# Shaping a minibinder against NusB

This site on NusB, a transcription antitermination protein from Chlamydiota, poses a mixed chemical problem. Aromatic and aliphatic side chains lie among charged groups and polar loops, so a binder must cover oily surface while leaving polar atoms with either water or a new partner.

Target sequence: MAIPQQKMRELVFQMLYSHDVGHVNETDMVAFLMAELSVTRQAVKQAQERVRQLLTHQTEIDALITQNTSSYEFDRIHSVERNVLRLGVFELLYDDAIPPKVAIAEALRLAKKFGSPESVSFVNAIIDGIYQKSAPKQQPD

Starting minibinder, 63 residues: QLSLLELLDPDNPDDYTVLVFARFVEFVLRHSGGAASSSVRRELRRQARRAVRNALERRRRRR

The predicted pose of the binder on its target:
Amino acid sequence: MAIPQQKMRELVFQMLYSHDVGHVNETDMVAFLMAELSVTRQAVKQAQERVRQLLTHQTEIDALITQNTSSYEFDRIHSVERNVLRLGVFELLYDDAIPPKVAIAEALRLAKKFGSPESVSFVNAIIDGIYQKSAPKQQPD
Amino acid sequence: QLSLLELLDPDNPDDYTVLVFARFVEFVLRHSGGAASSSVRRELRRQARRAVRNALERRRRRR
Repeated sequence: MAIPQQKMRELVFQMLYSHDVGHVNETDMVAFLMAELSVTRQAVKQAQERVRQLLTHQTEIDALITQNTSSYEFDRIHSVERNVLRLGVFELLYDDAIPPKVAIAEALRLAKKFGSPESVSFVNAIIDGIYQKSAPKQQPD
Repeated sequence: QLSLLELLDPDNPDDYTVLVFARFVEFVLRHSGGAASSSVRRELRRQARRAVRNALERRRRRR
């Protein structure tokens, strides 16, 4: 059975977090997440594929985040916030199946769950700024 | 392992997700093969502890 999209996002977030730290054995990471989250191998493979797709855009995604960070360099962004933003920006700009408002709301949900109220404010400011600058040209009403 | 983690309720879905994340951070740090410096490791642990404290605050408000 397919897992809910919110659970899929949480799985993808944790994989991005692990990748961001670096040098973590993927087989061991997969075994951990399957056991602790009680998800199937199929669900993990789907999450791994989403991570691979995101990473093909990583340079552009990270540049967009940096451009919308007023006083912070990208490396100073907390790991939770950085990887929530990577997933949110990927969904916002690179997945046509996900409405922009859903991508933003889900990024804020992840920031609230894994971060802090300050994380939510930070993520909101960045992802909204990216949306405003990157949204399709709006037609005058 | 940490006393704060023992306060999380694994049957509460929000607490469970944060519990797994805290355990995952320790897993990542043990298996990173030296990729993360001491200062990065301390920061990652601090962020995980912050997530646990925030989950406890959310649950306390619901009581």

All structures and outcomes here are computed predictions, and nothing has been measured. Each mutant is made from the incumbent, the best design so far, and compared with it. Replacements are always in the binder, and they carry forward only when a mutant becomes the incumbent.

## The middle of helix 2

Q: What is the likely consequence of F24I for target engagement?

A: Far weaker engagement is predicted. Binder F24 nestles among target Q14, S18, M29, F32 and L33, whereas the isoleucine mutant cannot be placed reliably. Isoleucine is hydrophobic but smaller and branched near the backbone, which suggests that oiliness alone is insufficient here.

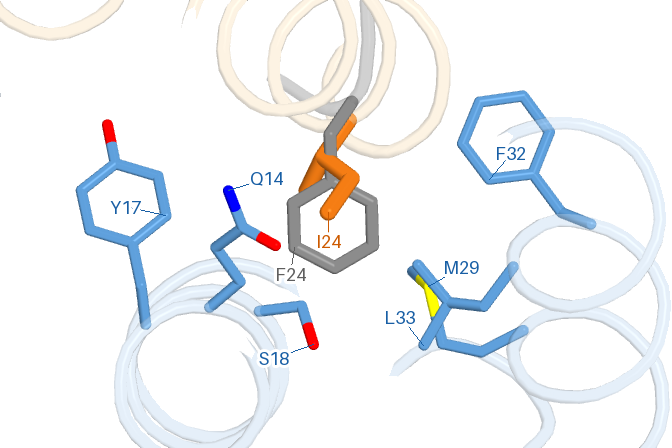
F24I, with the old side chain in gray, the new one in orange, and target residues including M29, F32 and L33 in blue. Here and below, any dashes link polar atoms that lie close in one sampled model; only those that persist from model to model count as bonds in the text.

Q: What's the verdict on F24W?

A: Unfavourable, with much weaker predicted binding. The phenylalanine's contacts give way to an uncertain docking arrangement. Tryptophan keeps an aromatic face, but its fused rings may be too large for the space beside target M29, F32 and L33.

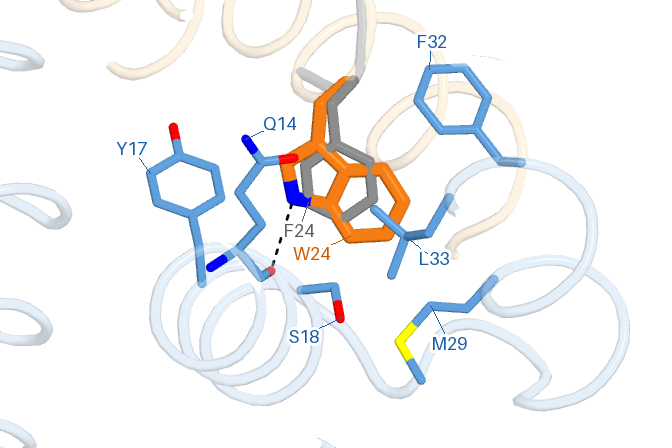
F24W beside target Q14, M29, F32 and L33.

Q: Does F24D strengthen binding to the target?

A: No, modelled binding gets far weaker, and no dependable complex emerges. Aspartate removes the ring and would put a charge against the nonpolar target residues that phenylalanine covers, probably at a high cost in lost hydration.

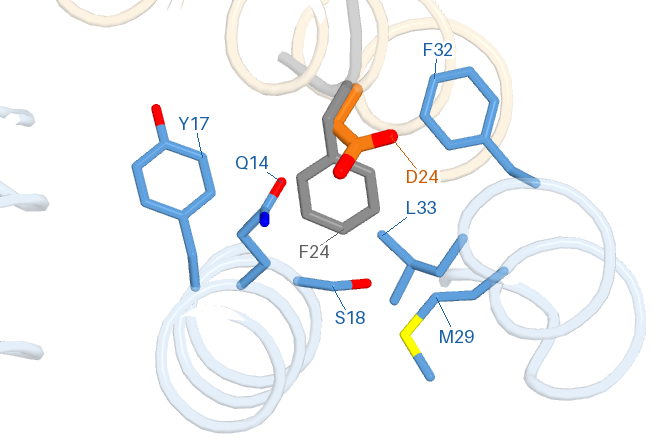
F24D laid onto the incumbent's pose, with target M29, F32 and L33.

Q: How does the F24H mutant fare against the incumbent?

A: It is predicted to fare far worse, again without a trustworthy placement. Histidine is flat but smaller and more polar than phenylalanine. Together, these replacements suggest that the pocket selects for size, shape and hydrophobicity at once. The binder keeps F24.

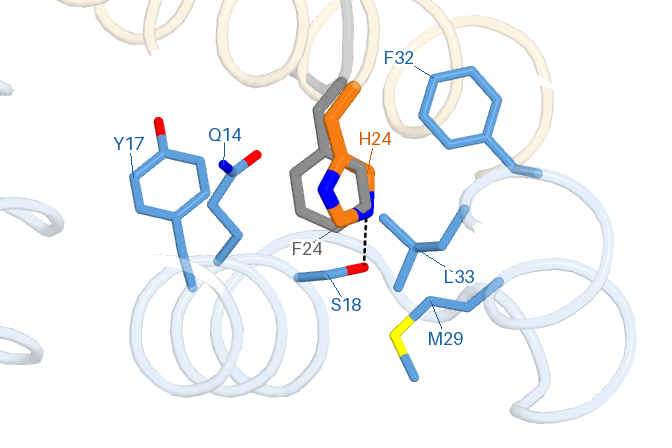
F24H among target Q14, S18, M29, F32 and L33.

## Helix 3 and the surface opposite

Q: Should I prioritize R50H when choosing binders to make?

A: There is no particular reason to, as predicted binding is about unchanged. Binder R50 hydrogen-bonds to target H78 and S119 and rests against S116. The shorter histidine holds no lasting contact, and binder N54 also loses touch with target S116. These losses may cost little because water can satisfy exposed polar groups. The starting design remains the incumbent.

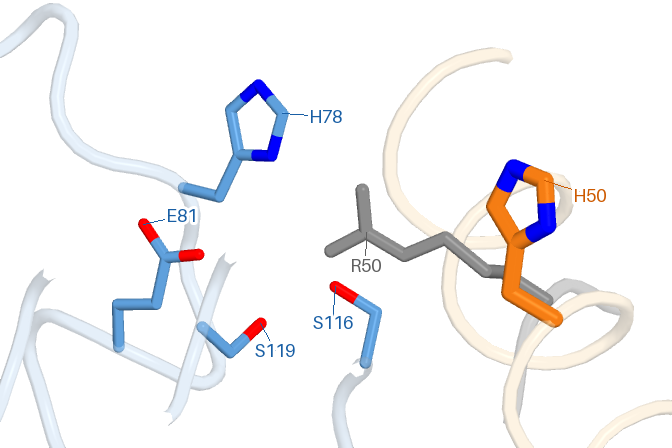
R50H with target H78, E81, S116 and S119.

Q: What should Q47D do to target engagement?

A: Stronger engagement is expected, and this mutant becomes the incumbent. Binder Q47 lies against target H78 and hydrogen-bonds to the backbone of S79. Aspartate instead contacts target Y17 and V80 and hydrogen-bonds to that tyrosine. Meanwhile, binder E43 trades its hydrogen bond with target H78 for bonds to the side chain and backbone of S79. Carboxylates are good acceptors for hydroxyl groups, so this new pairing may explain the gain.

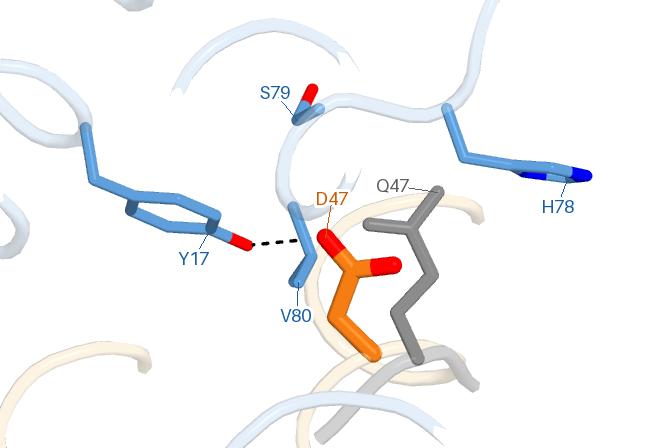
Q47D with target Y17, H78, S79 and V80.

Q: What's the verdict on L44M?

A: Neutral, with computed binding about the same, so leucine stays. Both side chains lean on target Y17 and V21. Binder F27 and V28 gain contact with target V24, while binder V28 leaves target S18 and V21, and binder F21 leaves target V80. The flexible methionine seems to redistribute packing without improving it.

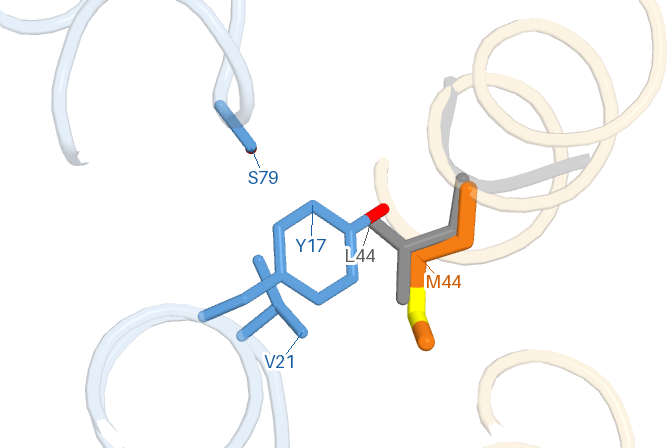
L44M near target Y17, V21 and S79.

## Across the face of both helices

Q: Does V20T/D47V/A51L strengthen binding?

A: No, predicted binding is far weaker. Binder V20 sits against target E36 and L37, but the more polar threonine only grazes L37. On helix 3, valine gives up the aspartate's contacts with target Y17 and V80, and leucine fails to keep the alanine's contact with target F114. The binder shifts, and its Y16 loses a hydrogen bond to the backbone of target E36. Crowding by leucine may contribute, though no single replacement can be blamed.

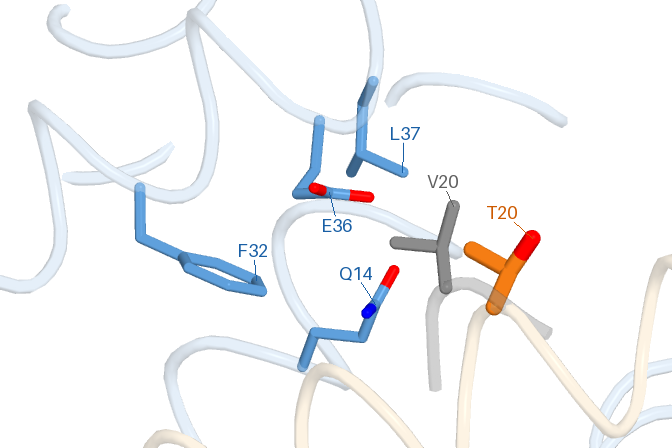
V20T with target Q14, F32, E36 and L37.

Q: How does F21D/D47S compare with the incumbent?

A: It fares far worse in the prediction. Binder F21 fits among target F13, Y17, V80 and F114, and binder D47 hydrogen-bonds to the same tyrosine. The mutant has no reliable bound arrangement. Putting a charge into an aromatic cluster is a plausible cause, but the effect of the shorter serine cannot be separated from it.

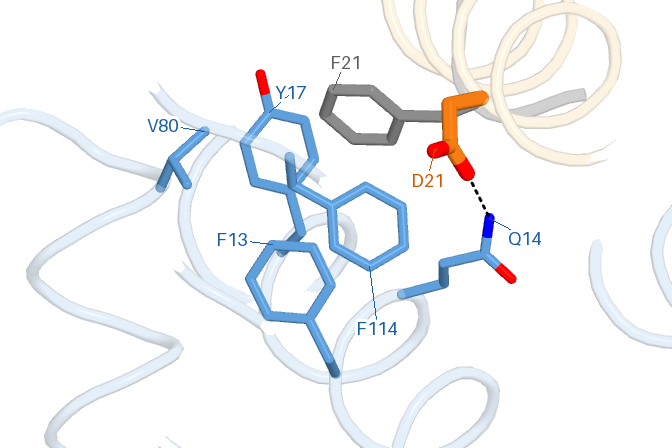
F21D among target F13, Y17, V80 and F114.

Q: Does F27Y/R46Y/R50Y deserve priority among binders to make?

A: No, deprioritize it, since expected binding falls sharply. Binder F27 contacts target D28, M29 and F32, while its replacement contacts V24 and F32 and hydrogen-bonds to the backbone of D28. Binder position 46 loses a faint contact with target H78. In this incumbent, R50 forms a salt bridge with target E81 and a hydrogen bond with S119. Tyrosine makes neither, lying instead along target G115, S116 and P117.

Elsewhere, binder T17 exchanges packing for hydrogen bonds to target E10 and K113. Removing two positive charges might matter, but R50H is tolerated in the starting design, so the cause remains unclear.

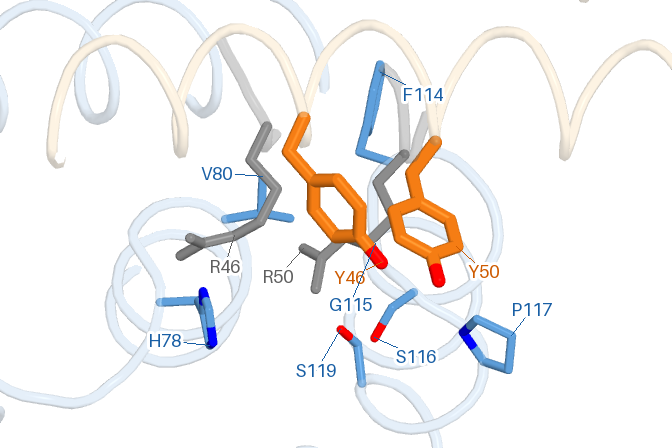
R50Y and R46Y with target H78, G115, S116, P117 and S119.

Q: How is F24D/V25E/R50Y likely to affect engagement?

A: Engagement is predicted to be much weaker, so the Q47D design remains the incumbent. There, binder F24 fills its pocket, binder V25 meets target Y17, and binder R50 pairs with target E81. The mutant cannot be docked with confidence. F24D alone is very damaging in the starting design and could suffice here, and a neighbouring acid may add to the burden.

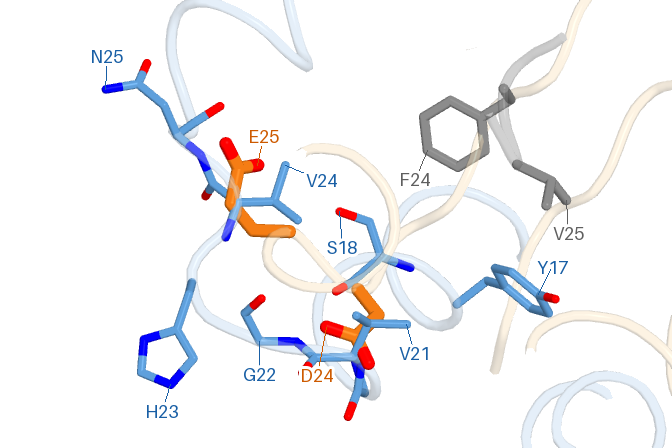
F24D and V25E laid onto the incumbent's pose, near target Y17, S18, V21 and V24.

## Around the rim of the interface

Q: What's the verdict on T17G/V40Q/R62A?

A: Favourable: modelled binding improves, and all three replacements enter the incumbent. On helix 2, binder T17 rests on target K113 and F114. Glycine scarcely reaches them, but neighbouring binder V18 now meets target K113. On helix 3, glutamine brushes target D20 and V21 where valine has no stable contact, and binder position 62 has no steady partner before or after. Removing the threonine side chain may let helix 2 settle more comfortably, but the credit cannot be assigned to any one replacement.

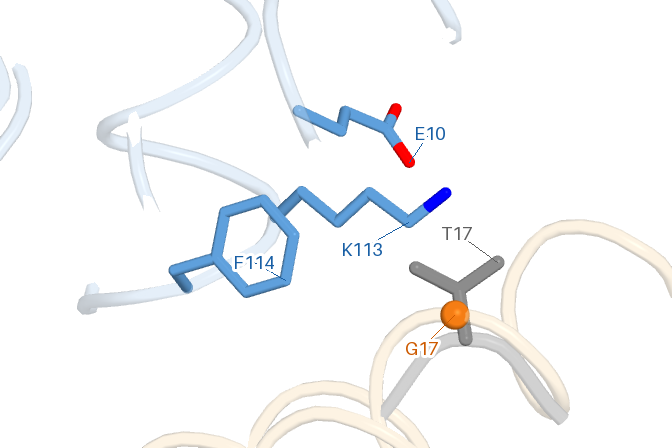
T17G with target E10, K113 and F114.

Q: Does G17W strengthen the binder's hold on the target?

A: No, the predicted hold is far weaker, and glycine stays. Where glycine skims target K113 and F114, tryptophan reaches target K7, E10 and L37, and binder D14 gains a salt bridge with target K113. These added contacts do not explain the decline. One possibility is that the bulky ring crowds the site or shields charged groups from water.

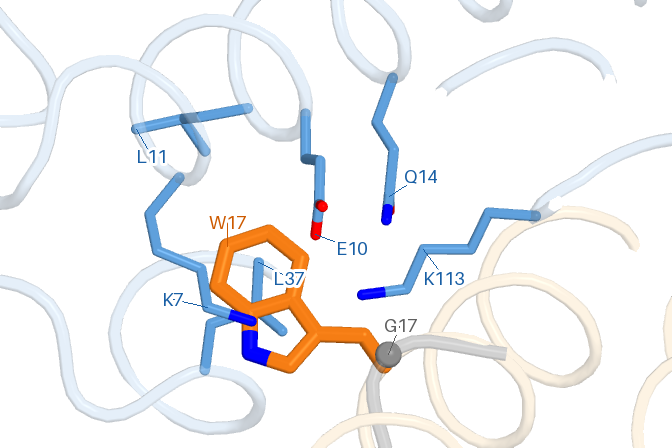
G17W with target K7, E10, L37 and K113.

## The binder's loop and the end of helix 2

Q: How does A36V/L44M fare beside the incumbent?

A: About equally, by prediction, so neither replacement is kept. In the binder's loop, A36 has no regular partner, and valine only brushes target V21 and G22. Methionine preserves the leucine's contacts with target Y17 and V21. Binder F27 gains target V24, but binder V25 loses target Y17 and binder V28 loses target S18 and V21. The gains and losses may offset one another.

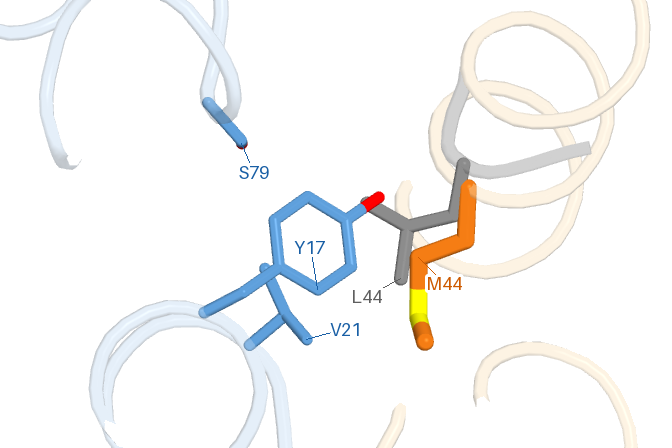
L44M alongside target Y17, V21 and S79.

Q: Should I prioritize H31N?

A: Not especially, because expected binding stays about level and the incumbent stands. Histidine and asparagine both make only glancing contact with target H23, V24, N25 and D28, although binder V18 loses its contact with target K113. Such a loosely engaged position probably accepts either polar side chain.

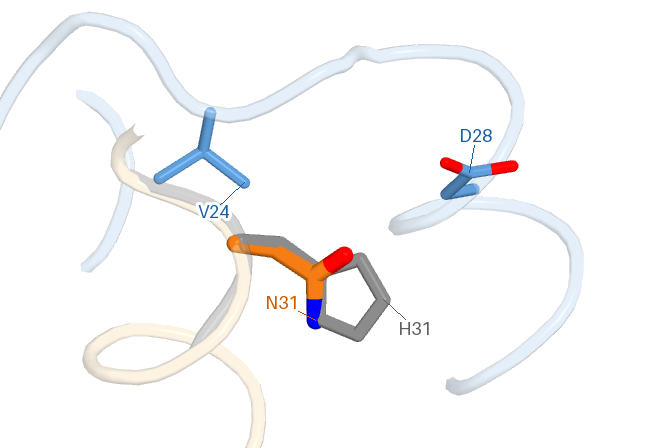
H31N near target V24 and D28.

Q: What consequence should V28L/A36V have for engagement?

A: Stronger engagement is predicted, and both replacements join the incumbent. Binder V28 contacts target S18 and V21, whereas the longer leucine spans target Y17, S18 and V24. The new loop valine only grazes target V21, where alanine has no steady contact. A36V brings no clear gain alongside L44M, so better filling by leucine is a reasonable inference, though V28L is not tested alone.

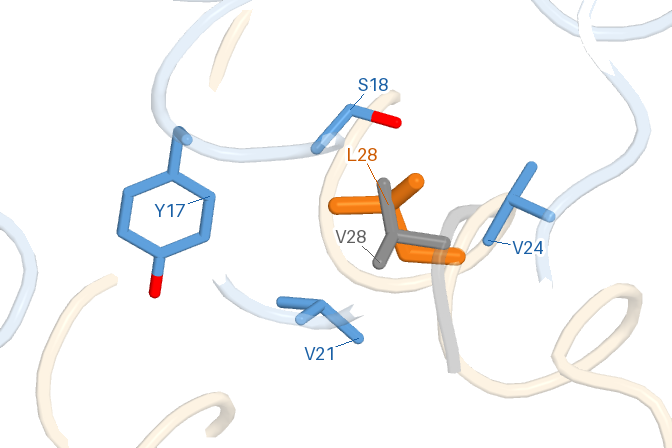
V28L with target Y17, S18, V21 and V24.

Q: What's the verdict on H31N in this new incumbent?

A: Neutral, with predicted binding essentially unchanged, so histidine stays. It lightly touches target H23, V24 and D28, while asparagine lightly touches H23, V24 and N25. Neither seems engaged enough to make a difference.

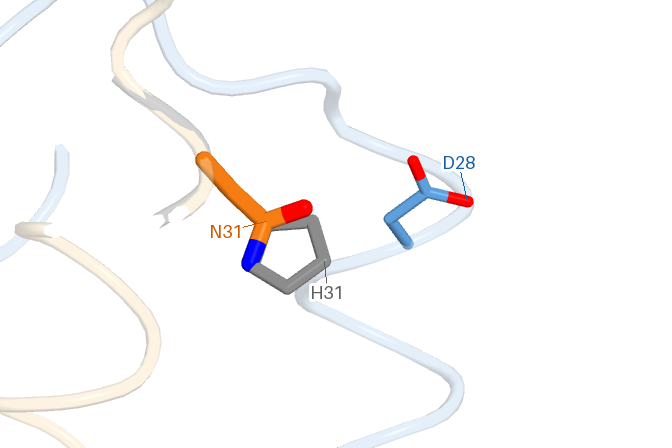
H31N beside target D28.

## The whole interface

The best design carries T17G/V28L/A36V/V40Q/Q47D/R62A. It is predicted to bind far better than the starting design, and its interface is modelled with confidence.

Final sequence: QLSLLELLDPDNPDDYGVLVFARFVEFLLRHSGGAVSSSQRRELRRDARRAVRNALERRRRAR

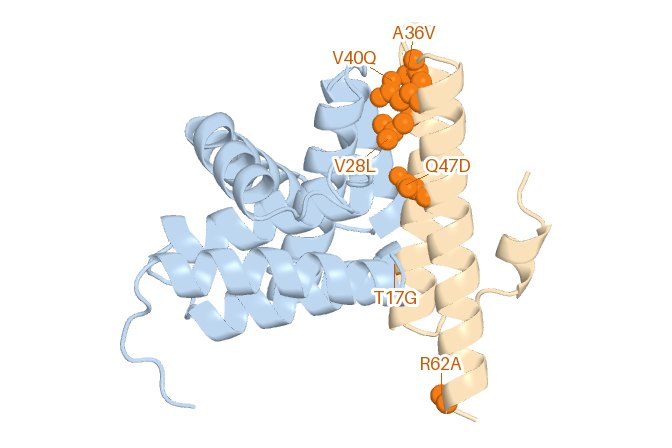
The final complex, with the target in pale blue, the binder in pale orange, and side chains that differ from the start as orange spheres.

The predictions favour a hydrophobic face on helix 2, centred on phenylalanine at binder position 24 against target M29, F32 and L33. Binder F21 appears to play a similar part against target F13, Y17, V80 and F114, though it is never replaced alone. Binder V20, V25, F27 and L28 extend this face, joined from helix 3 by a small A51 and by leucine or methionine at 44.

Among polar contacts, the clearest preference is for aspartate at binder position 47, bonded to target Y17, with binder E43 engaging target S79. Binder R23 and R50 form salt bridges with target E36 and E81, respectively, although position 50 tolerates histidine in the starting design. Binder position 31 accepts histidine or asparagine. Binder G17, Q40 and A62 are favoured as a group, and L28 and V36 as a pair.

The predictions argue against acids on the hydrophobic face, a change of size, shape or polarity at binder position 24, and a bulky ring at binder position 17, even one that adds contacts.